A tryptophan, the only one at this binding site, sits in a loop just beyond a helix and near a stretch of strands. It belongs to the target, a PqqD family protein from Coriobacteriales, and the binder is a nanobody. All structures and binding effects here are predictions from computer-modelled interfaces, not measurements.

Target sequence: MSTSTIHTMNSPAPRREVPMKIAKGFVRRAVGDSYMVVPVGMRTQDIPGVIALSETGDFIWRKLENGATEEELVDALLVEYDVDRQRAEAGVRGFVAELADKGWLED

Starting nanobody: EVQLVESGGGLVQPGGSLRLSCAASGGLSSIEIVGWFRQAPGKEREFVAAIAVRTGTTAYADSVKGRFTISADNSKNTAYLQMNSLKPEDTAVYYCAKAEGRRASDWGQGTLVTVSS

A model of the two together, with the target as the first chain:
């Protein structure tokens, strides 16, 4: 059984208990205090430009490079940053939803 | 929408210099990072240099450190790539791109740099 008992849920989200991973074809570059993600190879046909990441966006991205569930991402943020769980959950869910919508997560 | 247009490419001999321009039609101040990239025939597009517009902080690919300099001039809404000590392996189409949050724009046509005798 999945870990869907992690909050007051009535229905499981399809990808919540399955590790998510960044699709191939991205390279991360730090530019001072900022981070950018650059499509490379075949990915350049899908993504017409580059992406800026905040510090926490970069942190989440790095975890996703190795694979992580939403719960694991939230827990990692709570360890690393001074944020409450509600804010961490909202941030992770929003970021992951955006990545999924753009097709930047592995199937 | 901010549009970026590359210019300044051309044919140059090894050891020569060339300055590329990346003009931002909607203004440079709304852009977090401007980057230069290049793609040689049959190769992947690769990172060359980037500048964080607000702070002026830069980053370079190892292959160009010490030879290339990226800069930005907010009064002219233009980022520049000064390329010195050019080598045949620098031959490529050069593209500039912006990072503006997670919004992406199409790659432009680029500007061709050919380094040859």
């Amino acid at each position: 059984m999945s870990t869907s008992t992690i909050h007051t849920m009535n229905s499981p989200a399809p990808r919540r208990e399955v590790p998510m991973k960044i699709a191939k074809g991205f390279v991360r570059r730090a530019v001072g205090d900022s981070y950018m993600v650059v499509p490379v190879g075949m990915r350049t046909q899908d993504i017409p430009g580059v992406i800026a990441l905040s510090e926490t966006g970069d942190f989440i991205w790095r975890k996703l490079e190795n694979g992580a569930t939403e719960e694991e991402l939230v827990d990692a943020l709570l360890v690393e940053y001074d944020v409450d769980r509600q804010r961490a959950e909202a941030g992770v869910r929003g970021f992951v939803a955006e990545l999924a919508d753009k097709g930047w997560l592995e199937d | 929408e901010v549009q970026l247009v590359e210019s300044g490419g051309g044919l140059v001999q090894p050891g020569g210099s060339l300055r590329l321009s990346c003009a931002a039609s909607g203004g440079l101040s709304s852009i977090e990072i401007v980057g230069w990239f290049r793609q040689a025939p049959g190769k992947e597009r690769e990172f060359v240099a980037a500048i964080a517009v607000r702070t002026g902080t830069t980053a370079y690919a190892d292959s160009v450190k010490g030879r290339f300099t990226i800069s930005a001039d907010n009064s002219k809404n233009t980022a520049y790539l000064q390329m010195n000590s050019l080598k045949p392996e620098d031959t490529a189409v050069y593209y500039c791109a912006k990072a503006e949050g997670r919004r992406a724009s199409d790659w432009g046509q680029g500007t061709l740099v050919t380094v040859s005798s």

Numbering runs sequentially along each chain, without an antibody scheme. The starting nanobody is the first lead, and each variant is built on and compared with the current lead.

The first variant changes alanine 52 to serine in CDR2, where the alanine rests on target Val31. Predicted binding is essentially unchanged. Serine only grazes Val31, and its short hydroxyl arm finds no partner.

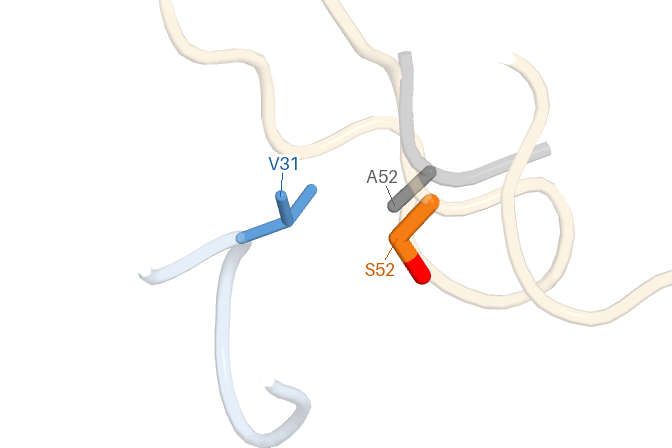
Alanine 52 to serine beside target Val31, with the old side chain gray, the new one orange and target residues blue. The close-ups each come from a single predicted structure, whose polar contacts are dashed; the description keeps to bonds found in a majority of the models.

Alanine 52 to serine is next paired with glycine 101 to arginine. This CDR3 glycine makes a backbone hydrogen bond with target Ala52. The pair is expected to make little difference. Arginine lies against target Ala52 and Ser54, and binder Glu100 takes over the backbone bond, while binder Arg102 loses target Ile51 and Phe95. Gains and losses may cancel.

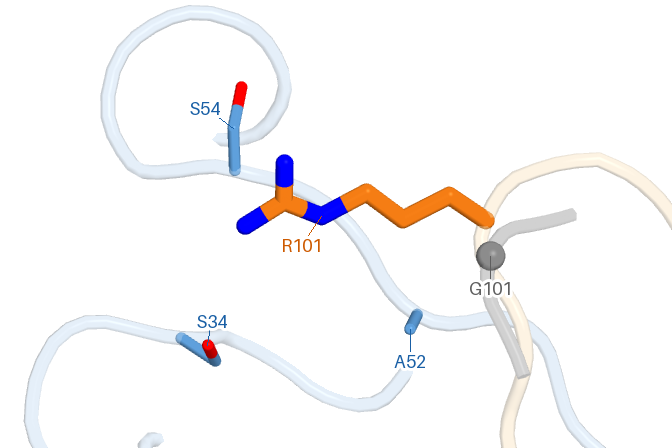
Glycine 101 to arginine, with target Ser34, Ala52 and Ser54.

Another variant combines alanine 50 to histidine, at a CDR2 position touching target Met36, with glycine 101 to serine, at the backbone bond to target Ala52. Together they are predicted to diminish binding. No reliable bound arrangement emerges. Histidine may crowd Met36, but the two effects cannot be separated.

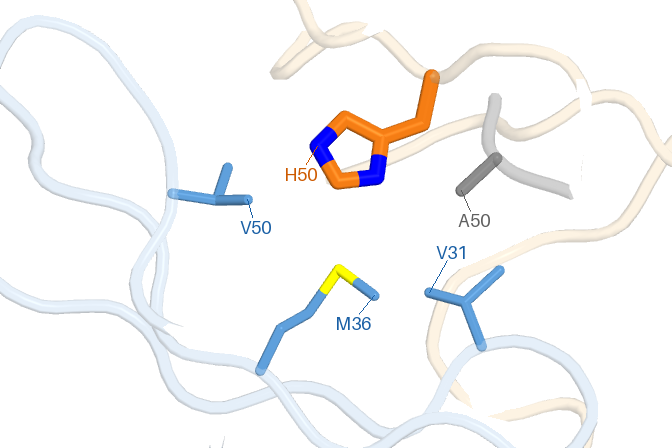
Alanine 50 to histidine, with target Val31, Met36 and Val50.

In CDR1, glutamate 32 to leucine replaces a residue that only brushes target Ala52. Predicted binding holds steady. Leucine is just as peripheral, which probably explains why losing the charge matters so little.

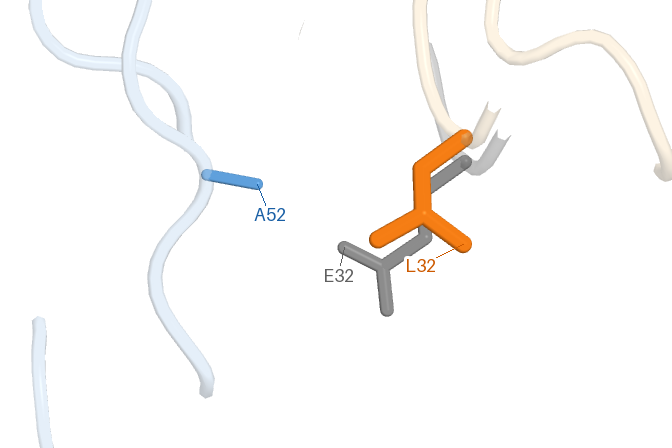
Glutamate 32 to leucine, near target Ala52.

Alanine 50 to valine enlarges the side chain resting on target Met36. This is expected to hurt binding. The complex cannot be modelled with confidence, but the result suggests too little room for a branched side chain, even a hydrophobic one.

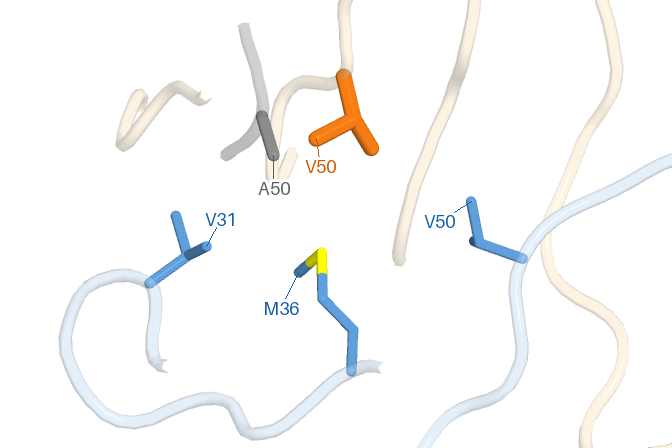
Alanine 50 to valine, with target Val31, Met36 and Val50.

Isoleucine 51 to proline and lysine 98 to tyrosine come together, replacing residues that scarcely reach target Val31 and Val50, respectively. The combination is predicted to diminish binding, and the docking becomes uncertain. Proline could disturb the strand leading into the CDR2 loop, though either substitution may be responsible.

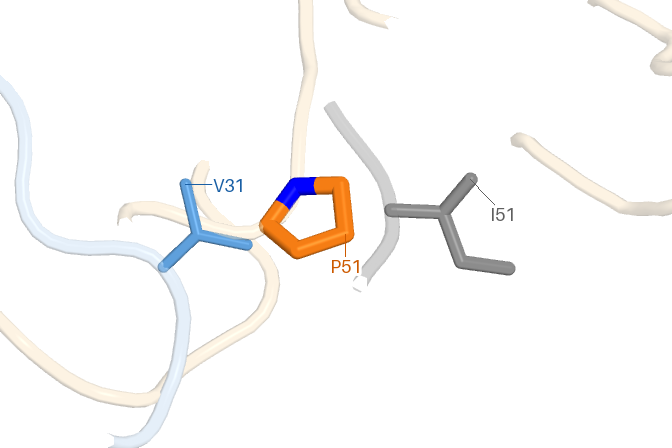
Isoleucine 51 to proline near target Val31, with the variant laid onto the earlier design's pose.

Arginine 102 to leucine alters a CDR3 residue that touches target Ile51, Phe95 and Glu98 and forms a salt bridge with that glutamate. The substitution is predicted to boost binding, and this variant becomes the current lead. Leucine nestles among target Phe95, Glu98, Lys102 and Trp104, while binder Ala99 gains contact with target Ile51. Covering this aromatic patch is apparently worth more than the salt bridge.

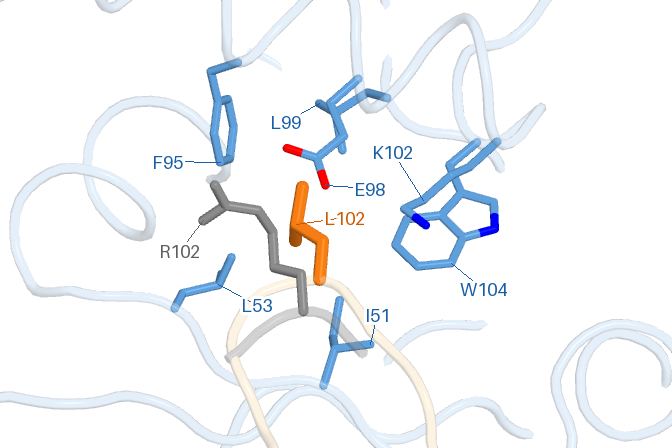
Arginine 102 to leucine, with target Phe95, Glu98, Lys102, Trp104 and their neighbors.

Alanine 99 to serine adds a hydroxyl to a CDR3 methyl group lying against target Val50, Ile51 and Ala52. It is expected to hurt binding. Serine retains only Ala52, and binder Trp107 loses its hydrogen bond to the backbone of target Pro48. A polar group probably suits this greasy surface poorly.

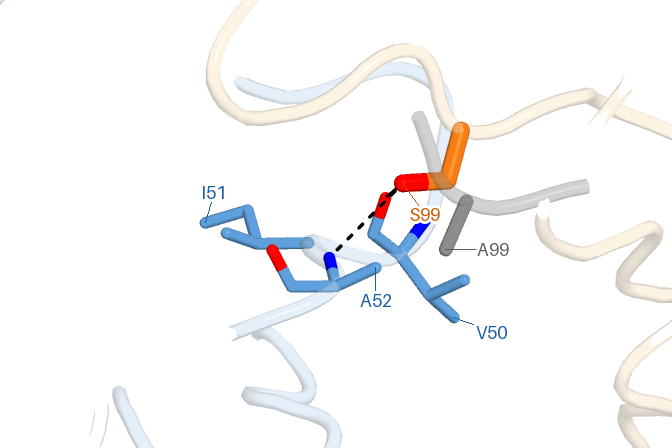
Alanine 99 to serine, with target Val50, Ile51 and Ala52.

Isoleucine 33 to tyrosine changes the CDR1 side chain that fits against target Val31, Ser34 and Met36. Binding is predicted to diminish sharply. There is no dependable model of the complex, but the long, rigid ring may be too large for the space isoleucine fills.

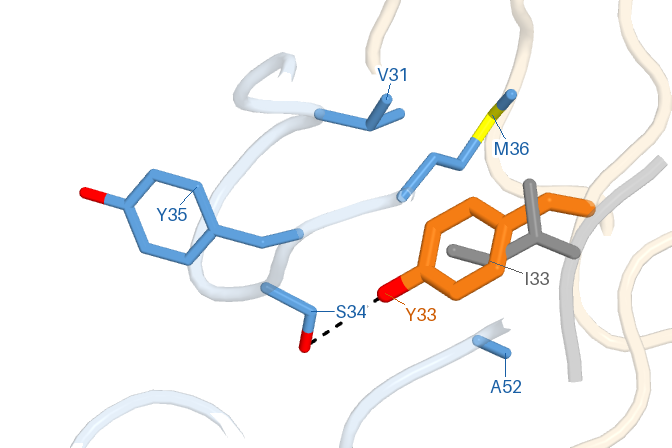
Isoleucine 33 to tyrosine, with target Val31, Ser34, Met36 and nearby residues.

Alanine 52 to glutamine lengthens a side chain that, in the current lead, hardly meets target Val31. This is predicted to boost binding greatly, and the variant takes over as lead. Glutamine lies along Val31 and hydrogen bonds with target Asp33, including its backbone, and Ser34. Binder Arg54 also gains a salt bridge to Asp33. The likely advantage is reach: glutamine gets to polar partners that serine does not.

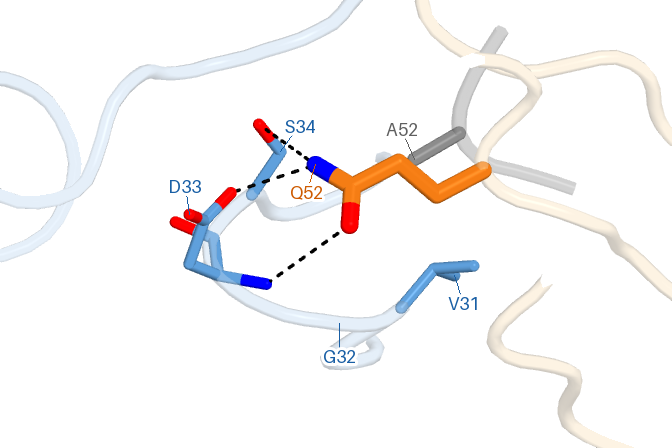
Alanine 52 to glutamine, with target Val31, Gly32, Asp33 and Ser34.

Arginine 103 to glutamate reverses the charge of a CDR3 residue in marginal contact with target Val50 and Ile51. The expected effect is negligible, so the lead stays. Glutamate forms a salt bridge with target Lys102 but also approaches target Glu98, and attraction and repulsion may offset each other.

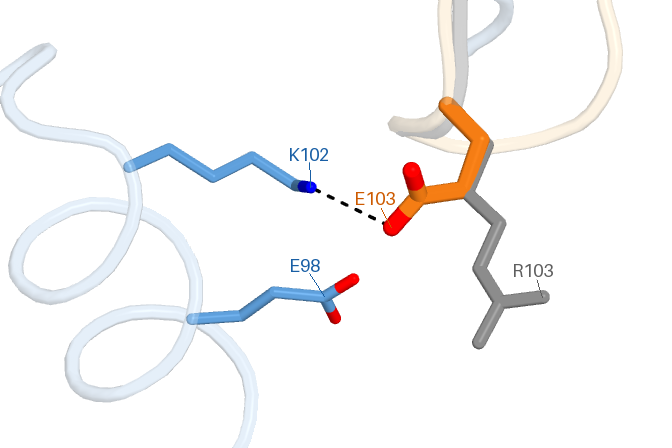
Arginine 103 to glutamate, with target Glu98 and Lys102.

Arginine 103 to glutamate returns alongside alanine 104 to proline, whose original side chain touches target Gly49. The pair is expected to help binding, and both substitutions enter the current lead. Glutamate behaves as before, while proline meets target Ile47, Gly49, Ile51 and Trp104. Since glutamate alone is neutral, proline probably supplies the gain, filling a hydrophobic hollow and perhaps stiffening CDR3.

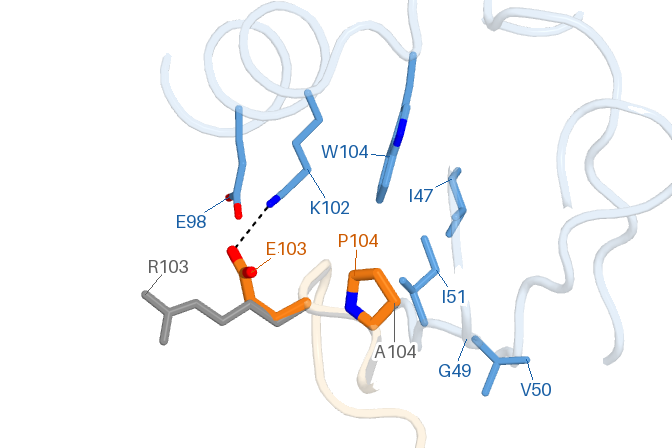
Alanine 104 to proline and arginine 103 to glutamate, with target Ile47, Gly49, Ile51, Glu98, Lys102 and Trp104.

Proline 104 to tyrosine puts an aromatic ring at that same spot among target Ile47, Gly49, Ile51 and Trp104. It is expected to hurt binding badly. The nanobody can no longer be placed with confidence. Excess bulk and the loss of proline's backbone constraint are both plausible causes.

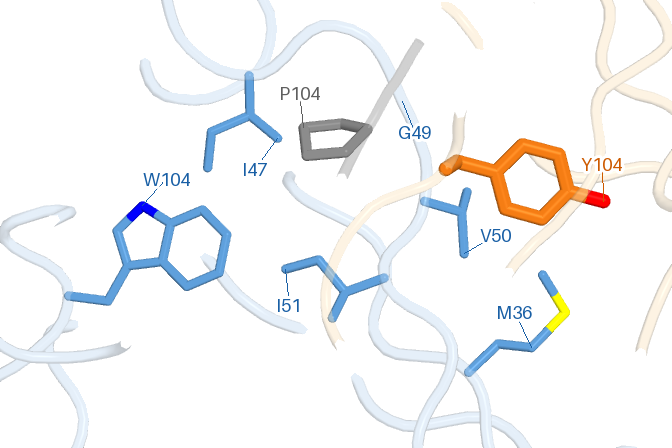
Proline 104 to tyrosine, with target Ile47, Gly49, Ile51, Trp104 and their neighbors.

Alanine 99 to threonine revisits the position facing target Val50, Ile51 and Ala52. The substitution is predicted to diminish binding severely. Threonine keeps those neighbors, but binder Leu102 loses its packing and backbone hydrogen bond with target Lys102. As with serine, a larger, hydroxyl-bearing residue may unsettle the loop, although the contacts do not fully explain so large a drop.

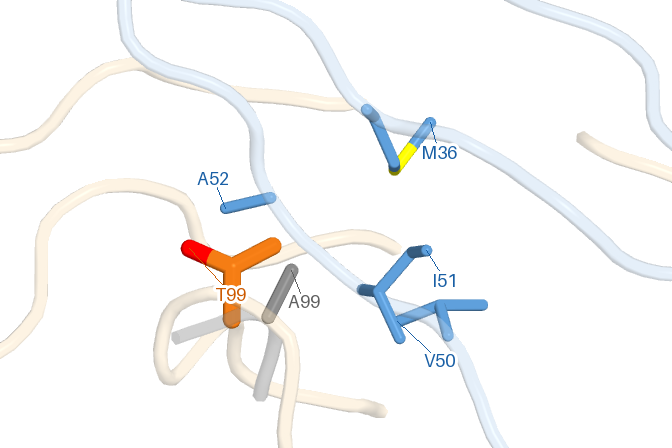
Alanine 99 to threonine, with target Met36, Val50, Ile51 and Ala52.

Glycine 101 to arginine is now combined with proline 104 to leucine, altering both the backbone link to target Ala52 and the contact with target Ile47, Gly49, Ile51 and Trp104. This variant is expected to hurt binding greatly. Arginine forms a salt bridge with target Glu98, and the new leucine keeps proline's neighbors and adds target Val50. However, binder Leu102 comes away from target Lys102 and Trp104. The loop seems to shift, and neither substitution can be blamed alone.

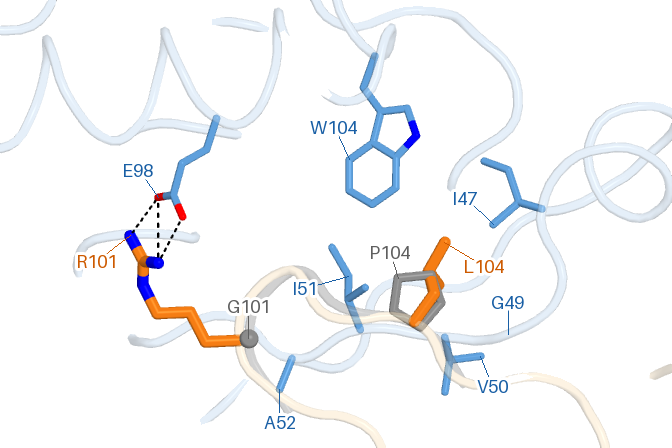
Proline 104 to leucine and glycine 101 to arginine, with target Ile47, Val50, Ile51, Ala52, Glu98 and Trp104.

Glutamate 103 to aspartate shortens the acid that pairs with target Lys102 near target Glu98. Predicted binding stays about level. Aspartate keeps both the salt bridge and the repulsion, so length seems unimportant here, even though binder Pro104 slips off target Trp104.

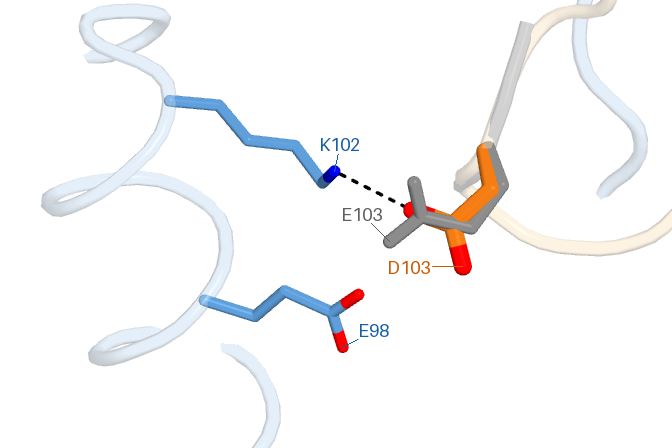
Glutamate 103 to aspartate, with target Glu98 and Lys102.

Alanine 50 to glycine removes a methyl group touching target Val31 and Met36, while glutamate 103 to leucine replaces the partner of target Lys102. Together they are predicted to diminish binding steeply. Glycine loses Met36 and only skims Val31, leucine makes little contact, and binder Ala99 loses target Val50. A gap at position 50 is a plausible cause, but neither substitution is tested alone.

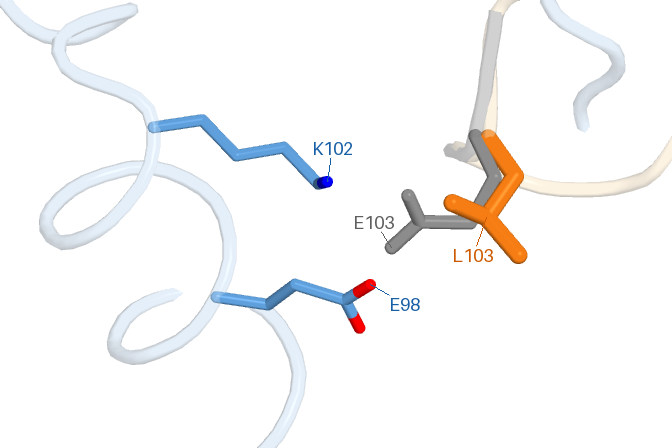
Glutamate 103 to leucine, with target Glu98 and Lys102.

The best design overall carries alanine 52 to glutamine, arginine 102 to leucine, arginine 103 to glutamate and alanine 104 to proline. It is predicted to bind far better than the starting nanobody, with a confidently modelled interface.

Final nanobody: EVQLVESGGGLVQPGGSLRLSCAASGGLSSIEIVGWFRQAPGKEREFVAAIQVRTGTTAYADSVKGRFTISADNSKNTAYLQMNSLKPEDTAVYYCAKAEGLEPSDWGQGTLVTVSS

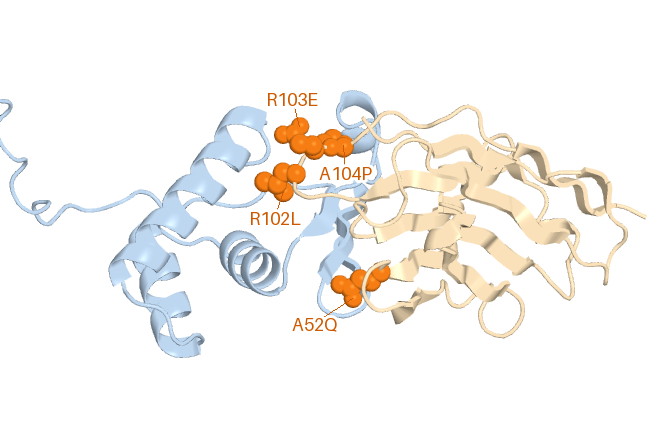
The final complex, with the target pale blue, the binder pale orange and side chains that differ from the start as orange spheres.

Against this target, the predictions favor compact hydrophobic side chains in CDR3: leucine at binder position 102 against target Phe95 and Trp104, and proline at 104 against target Ile47, Ile51 and Trp104. At binder position 52 they favor glutamine, long and polar enough to reach target Asp33 and Ser34. Position 103 accepts arginine, glutamate or aspartate, and a salt bridge there brings no clear gain by itself.

The predictions also favor keeping binder Ile33 and Ala50 against target Val31 and Met36, and binder Ala99 against target Val50, Ile51 and Ala52. Binder Gly101 supplies a backbone hydrogen bond, while framework Phe37, Phe47 and Trp107, never varied here, complete the hydrophobic surface. The things to avoid are tyrosine at binder positions 33 or 104, extra bulk at 50, hydroxyl groups at 99, and changes that pull binder Leu102 away from target Lys102 and Trp104.